Design review of a minibinder against a DUF5615 domain-containing protein

This site on the DUF5615 domain-containing protein from candidate division MSBL1 posed a mixed chemical problem. Leucines, prolines and a phenylalanine offered nonpolar surface, while arginines and acidic residues lay close by. A binder had to cover the former without stranding the charges of the latter.

Target sequence: MMSGRILVDINVPREVCERLEEVGYDVIYLTEVLPGDIEDEEILKWMEDNQTPILTRDKDFPENGGDLKITISSESCVKLTRRALRKLLDKQIFPNPLRGSWNAKKGKV

Starting 83-residue binder: GPSKRILRRLLRILTLLVDIANEGFEKISPEALAAAADFIERFFNEHKGLMDPNSPAYKEFVRKLRRLKRRIRRAQRRERRRQ

Predicted structure:
């Protein structure tokens, strides 16, 4: 079973990203997969090619992202996290509670 | 162990679902929240054999899930009466 995958824009606080990872989402940081000076059109192409929504606080991010664009807004990381989860669940993008648990089974001697 | 970590994660998700329900059903449909609750319930049922049913976390999960599902069903009935 695969974790719901999320591309996260630089404007989303690290704390929000970490909380989403803690519950089992596959969080991909935009700055780790695409160059910082990349055009929005290339970001949109990556999202479509990887079937991965972007989580962003930028309301001006291109609307042709459609169902792959998830915009959140709040002054609080707690509220941002809750709103991100609400929107992900509304789109039926679920975390995988088992994410990383197999790797935590140390036992190799 | 892995079963304790899985239960802890499920409880974290469930707590967030309850927080979402507390904000009201204007911002998320009862059906979407029901699907999320059913999803985490499936994981719980698949792994509960490895969990301690007497542990506080296990009991808390069952109690919170039951309460959340009841709240969702009441919200669904309320919407049907309006139609």
């Amino acid at each position: 079973m695969m974790s719901g995958r999320i591309l996260v824009d630089i404007n989303v606080p690290r704390e929000v990203c970490e909380r989403l990872e803690e519950v089992g989402y596959d969080v991909i940081y935009l700055t780790e997969v695409l160059p910082g000076d990349i055009e929005d059109e290339e970001i949109l192409k990556w999202m479509e090619d990887n079937q991965t929504p972007i989580l962003t606080r930028d309301k001006d991010f291109p609307e042709n992202g459609g169902d792959l664009k998830i915009t959140i807004s709040s002054e609080s990381c707690v509220k941002l996290t809750r709103r991100a989860l609400r929107k992900l669940l509304d789109k039926q993008i679920f975390p995988n509670p088992l994410r990383g648990s197999w790797n935590a089974k140390k036992g190799k001697v | 162990g892995p079963s304790k970590r899985i239960l802890r994660r499920l409880l974290r998700i469930l707590t967030l679902l309850v927080d979402i329900a507390n904000e009201g059903f204007e911002k998320i449909s009862p059906e979407a929240l029901a699907a999320a609750a059913d999803f985490i319930e499936r994981f719980f049922n698949e792994h509960k054999g490895l969990m301690d049913p007497n542990s506080p976390a296990y009991k808390e999960f069952v109690r919170k899930l039951r309460r959340l599902k009841r709240r969702i069903r009441r919200a669904q009935r309320r919407e049907r009466r309006r139609q």

All structures and binding outcomes described here were computed rather than measured. Each candidate was made by mutating the current lead, the best binder up to that point, beginning with the starting design.

The first candidate, His47Asn, was predicted to bind about as well as the start. On the binder's second helix, His47 had rested against target Leu98, which the shorter asparagine hardly reached. That contact appeared to matter little, and the mutation was not kept.

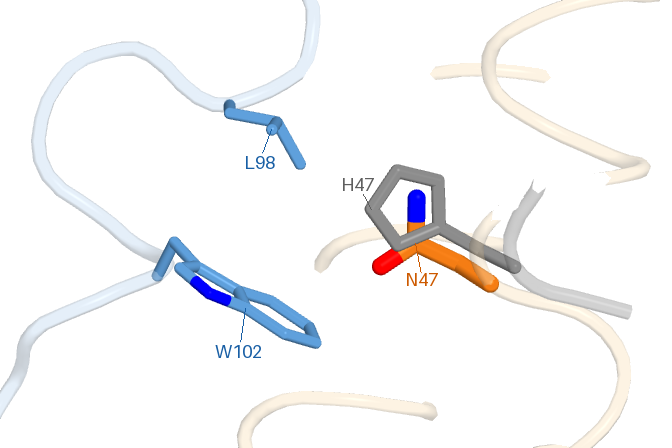
His47Asn beside target Leu98 and Trp102, with the old side chain in gray, the new one in orange and target residues in blue. Only one of the repeated predictions is pictured each time, with dashes for its possible hydrogen bonds; only those that persist from model to model count as bonds in the text.

With Ile20Phe/Ala36Lys/His47Phe, the predicted hold on the target was looser. On the binder's first helix, Ile20 had lain against target Arg82, Leu85 and Arg86, while binder Ala36 and His47 met target Leu89 and Leu98. Every replacement added bulk, but no reliable complex emerged to show which was responsible.

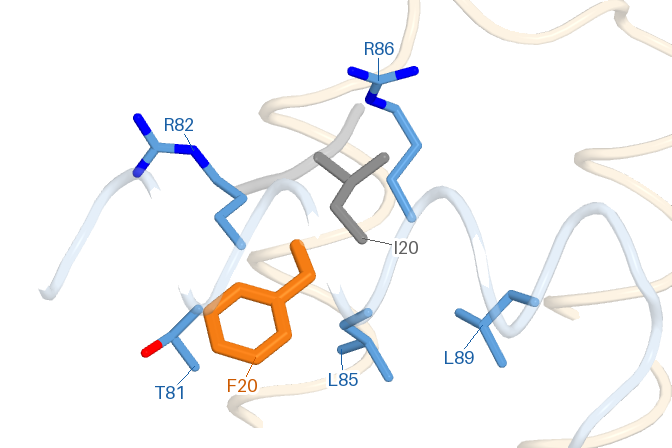
Ile20Phe, laid onto the earlier design's pose, near target Arg82, Leu85 and Arg86.

Arg5Val/Ala36Leu/Phe39Tyr was unfavorable for predicted binding. Binder Arg5 had been peripheral, whereas binder Phe39 sat among target Met1, Phe94, Pro95 and Pro97. A hydroxyl in that nonpolar patch, or a leucine crowding target Leu89, might have been costly, though the variant could not be placed with confidence.

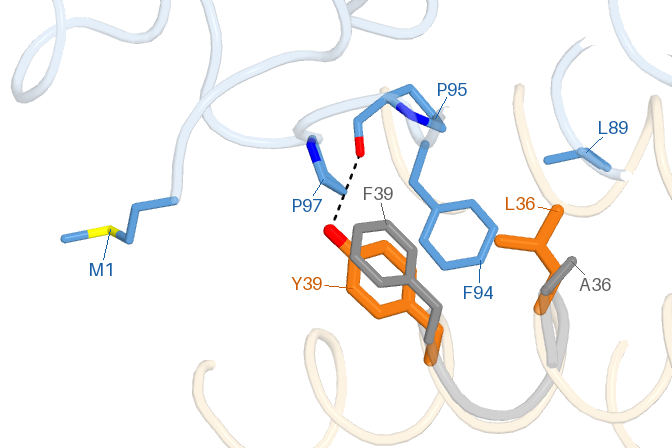
Phe39Tyr and Ala36Leu with target Met1, Leu89, Phe94, Pro95 and Pro97.

The Glu23Arg/Ala36Arg/Phe43Tyr complex was modelled as less tight than that of the current lead. Binder Glu23 had formed a salt bridge with target Arg82, so arginine there risked repulsion. The other mutations brought polar groups toward target Leu89, Pro97 and Leu98. Without a dependable structure, these explanations could not be separated.

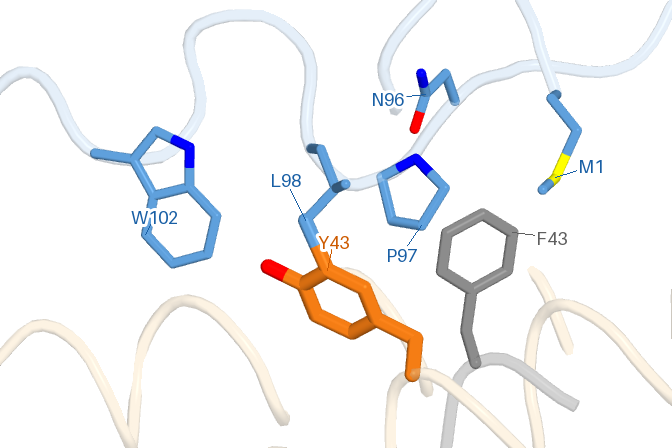
Phe43Tyr near target Met1, Pro97 and Leu98.

Ile13Ala brought a large improvement in predicted binding and became the current lead. In the first helix, the isoleucine had pressed on target Val23 and Pro97, which alanine only grazed. Elsewhere, the backbone of binder Ser29 gained a hydrogen bond to target Asp90, and binder Ala32 and Ala35 settled against target Asp90 and Gln92. Binder Arg9 and Ala36 gave up contacts with target Pro97 and Leu89. Removing bulk probably let the binder reseat, engaging the loop between its helices.

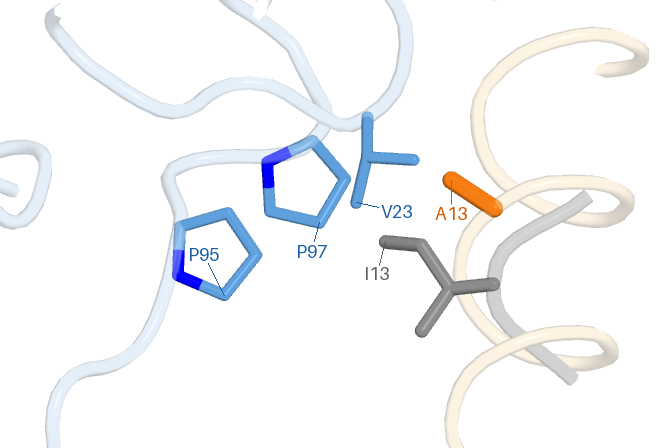
Ile13Ala facing target Val23, Pro95 and Pro97.

Ala32Leu looked like a large step backward in the predictions. The alanine, early in the second helix, had sat against target Asp90, and the mutant had no convincing placement. Leucine was probably too large for a gap so close to a carboxylate.

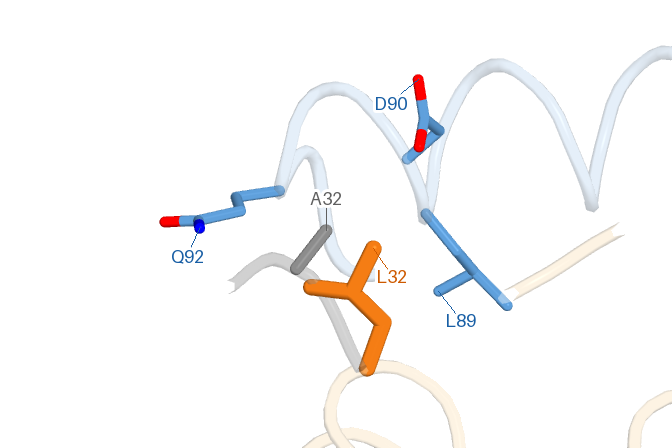
Ala32Leu beside target Leu89, Asp90 and Gln92.

The Leu10Phe/Ile20Val/Phe43Asn candidate was expected to bind about as well as the current lead, and was not adopted. Binder Phe10 still met target Pro97 and Leu98, and binder Val20 kept target Leu85, Arg86 and Leu89 while losing Arg82. Binder Asn43 surrendered nearly all of the ring's contact with target Met1 and Asn96 through Leu98. New packing by binder Pro2, Ile6 and Leu14 may have compensated.

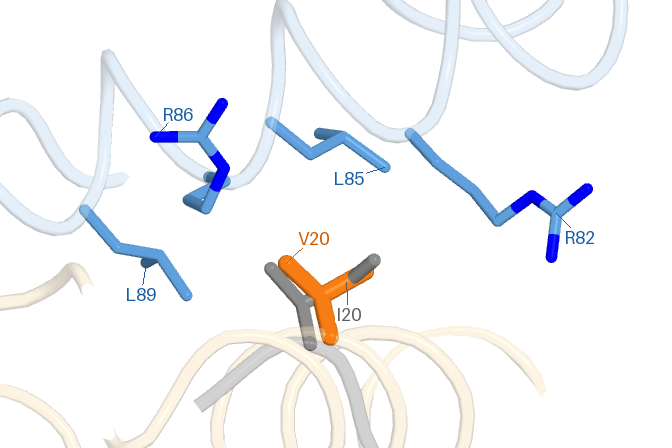
Ile20Val among target Arg82, Leu85, Arg86 and Leu89.

Glu23Gln left the computed hold much looser. The salt bridge to target Arg82 gave way to a hydrogen bond with target Arg86. Binder Ile20 also lost target Arg82, and binder Ser29 lost its bond to target Asp90, suggesting that the charge had helped position this part of the current lead.

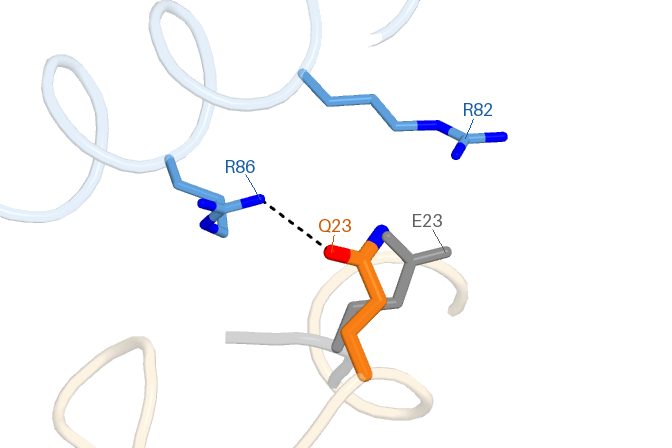
Glu23Gln with target Arg82 and Arg86.

Ala13Val/Glu26Asn/Phe43Ala was strongly unfavorable for predicted binding and yielded no trustworthy complex. Valine restored bulk near target Val23 and Pro97, while alanine removed the ring covering target Met1 and Asn96 through Leu98. Either seemed a likelier cause than replacing binder Glu26, which had no stable contact.

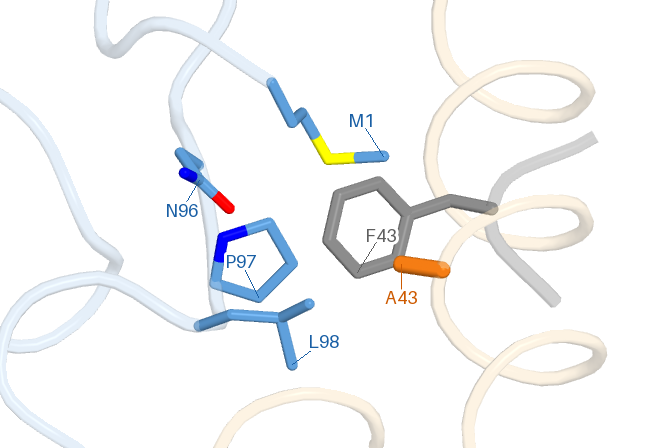
Phe43Ala beside target Met1, Asn96, Pro97 and Leu98.

The Arg9Lys complex was modelled as roughly as tight as that of the current lead, which stayed in place. The first-helix arginine had only brushed target Ser101 and Trp102. Lysine hydrogen-bonded to the backbone of target Leu98 and Gly100 and lay against Leu98 and Trp102. These added contacts did not explain the unchanged result.

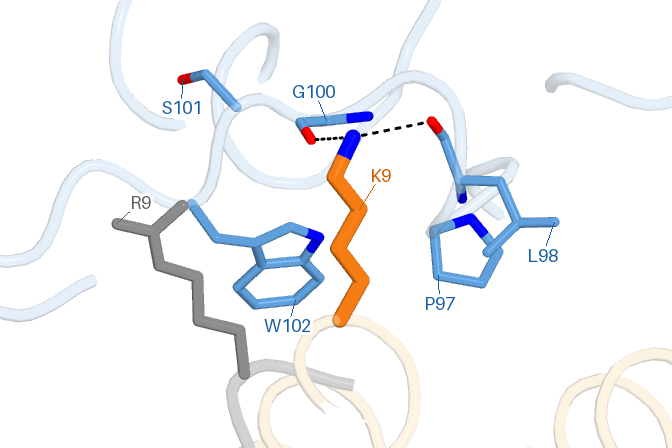
Arg9Lys near target Leu98, Gly100, Ser101 and Trp102.

Leu16Ala/Ile20Leu/Phe39Val produced a steep decline in predicted binding. Binder Ala16 scarcely reached target Leu85, binder Leu20 lost target Leu89, and binder Val39 kept target Phe94 but not Met1 or Pro95. The contacts gained earlier at target Asp90 and Gln92 also disappeared. Together, the mutations probably removed packing that held the binder in register.

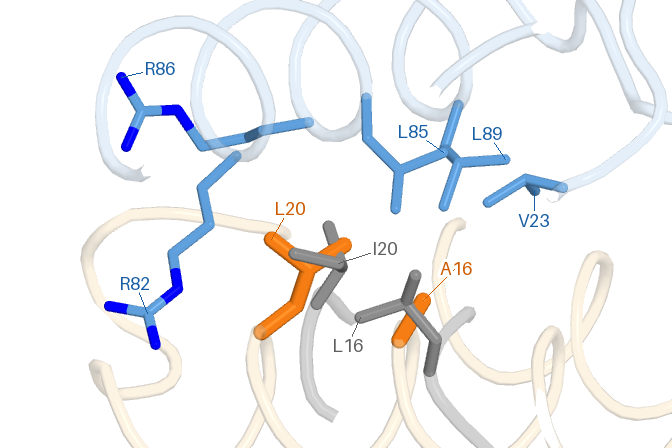
Ile20Leu and Leu16Ala with target Val23, Arg82, Leu85, Arg86 and Leu89.

Ile6Ala/Ile20Tyr/Ala35Ser looked like an improvement in the predictions and became the current lead, with Ile13Ala retained. Binder Tyr20 kept target Arg82 and Leu85, trading Arg86 and Leu89 for Thr81. Binder Ser35 added a hydrogen bond to target Gln92 while preserving its packing, and binder position 6 remained marginal. Binder Arg12 gained a salt bridge with target Glu22 as the one between binder Glu23 and target Arg82 lapsed. The broad ring and the small hydroxyl both plausibly suited these partly polar surfaces, but neither was tested alone.

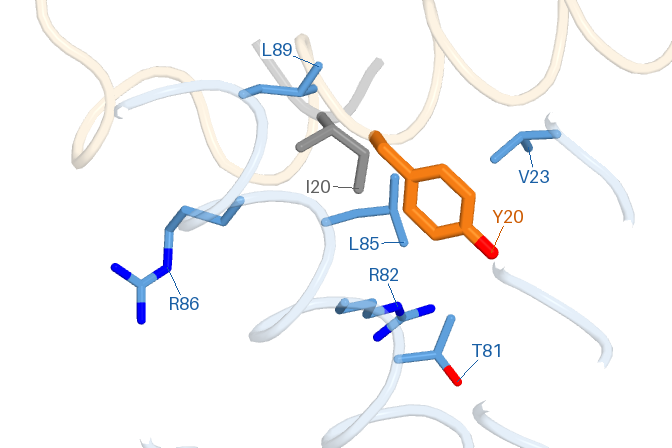
Ile20Tyr near target Thr81, Arg82, Leu85 and Arg86.

With Arg5Gly/Ile28Arg/His47Leu, the predicted hold was far looser. In the binder's loop, Ile28 had lain on target Arg86 and Asp90, so arginine could have met repulsion from the former. Glycine could also have destabilized the first helix, while the effect of leucine near target Leu98 was unclear. The modelled complex was too uncertain to decide.

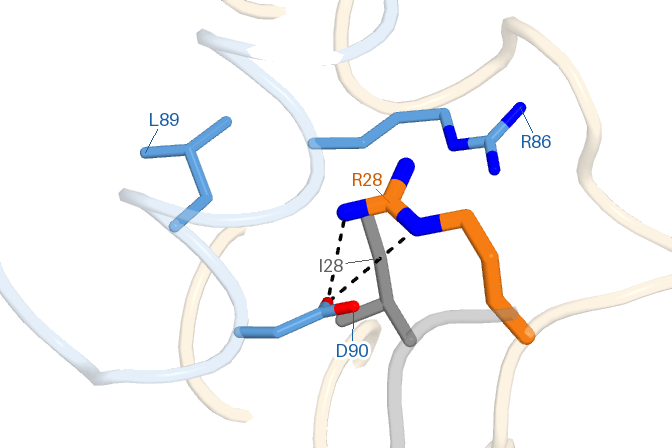
Ile28Arg beside target Arg86, Leu89 and Asp90.

Ile28Met was highly unfavorable for computed binding. Methionine kept target Arg86 and Asp90 and added Leu89, and the salt bridge from binder Glu23 returned. However, binder Ser29 lost its bond to target Asp90, and binder Ala32 and Ser35 lost packing on target Gln92 and Phe94. The longer, unbranched chain apparently displaced the loop.

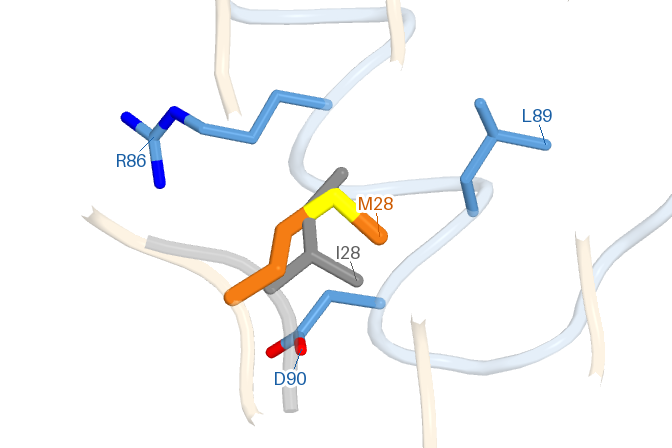
Ile28Met with target Arg86, Leu89 and Asp90.

The Ile28Ala candidate was predicted to bind much worse and found no clear docking position. Alanine removed most of the side chain that had covered target Arg86 and Asp90. With shorter and longer replacements both failing, the loop seemed to depend on isoleucine's shape.

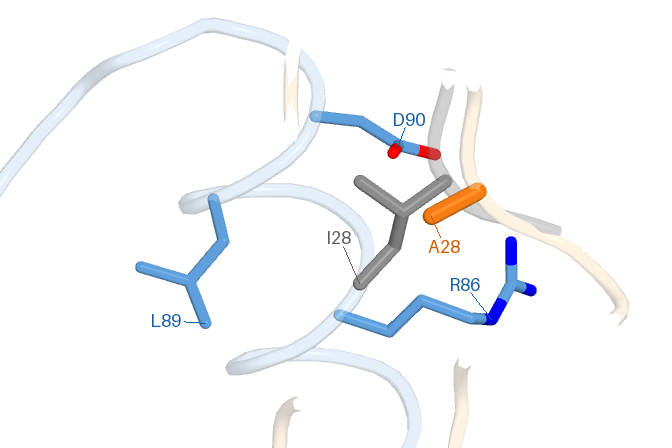
Ile28Ala facing target Arg86, Leu89 and Asp90.

The Ala21Leu complex was modelled as far less tight than that of the current lead, and its arrangement was uncertain. The first-helix alanine had only skimmed target Leu89, which offered little explanation. Leucine may have crowded either the interface or the binder's own fold.

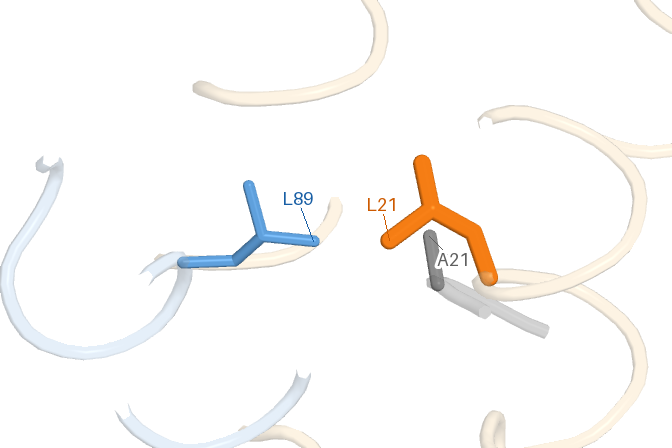
Ala21Leu near target Leu89.

Arg9Pro/Glu31Asp/Ala32Val caused a sharp decline in predicted binding, with no reliable placement. Proline could have broken the first helix where it met target Ser101, and valine could have crowded target Asp90 and Gln92. Binder Glu31 had made only slight contact with target Gln92. The individual effects remained unresolved.

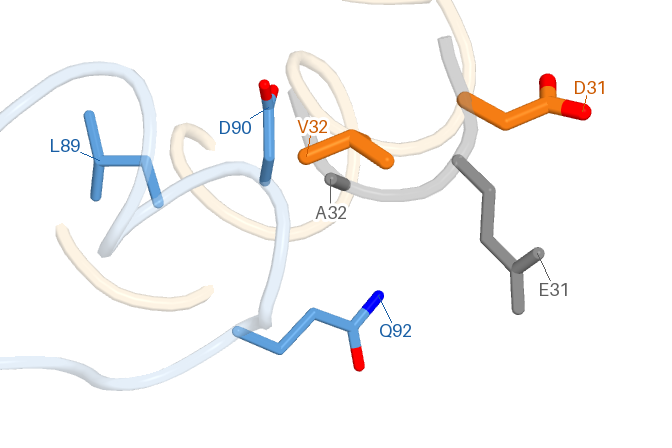
Ala32Val and Glu31Asp beside target Leu89, Asp90 and Gln92.

The best design overall carried Ile6Ala/Ile13Ala/Ile20Tyr/Ala35Ser. It was predicted to bind far better than the start, with a confidently modelled interface.

Final sequence: GPSKRALRRLLRALTLLVDYANEGFEKISPEALASAADFIERFFNEHKGLMDPNSPAYKEFVRKLRRLKRRIRRAQRRERRRQ

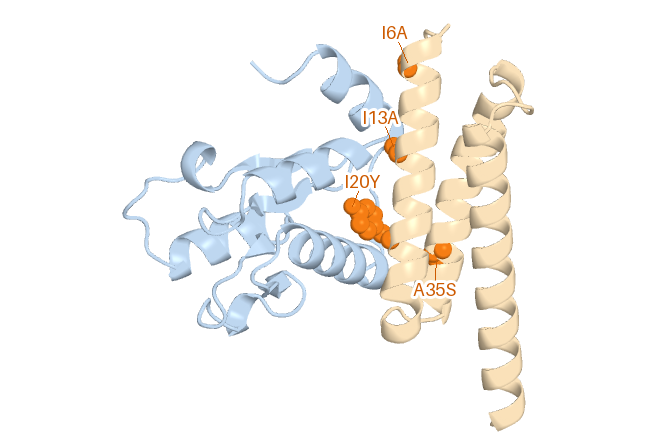
The whole final complex, with the target in pale blue, the binder in pale orange and side chains that differ from the start as orange spheres.

The predictions favored a binder that sat close to this target, with alanine at binder position 13 opposite target Pro97, alanine at binder positions 21 and 32, and isoleucine at 28 against target Arg86 and Asp90. The backbone hydrogen bond from binder Ser29 to target Asp90 accompanied the largest gain and vanished in several large losses. Nonpolar binder residues Leu10, Leu14, Leu17, Phe39 and Phe43 covered the target patch from Phe94 to Leu98, although Phe43 was replaceable in one combination. Binder Tyr20 and Ser35 were favored as part of a group, and glutamate was preferred to glutamine at binder position 23. Binder positions 9 and 47 tolerated modest changes.

The predictions argued against bulk at those close-set alanines, reshaping binder Ile28, and trimming several nonpolar contacts at once. Extra contacts did not pay when they came at the expense of the loop's fit against target Asp90.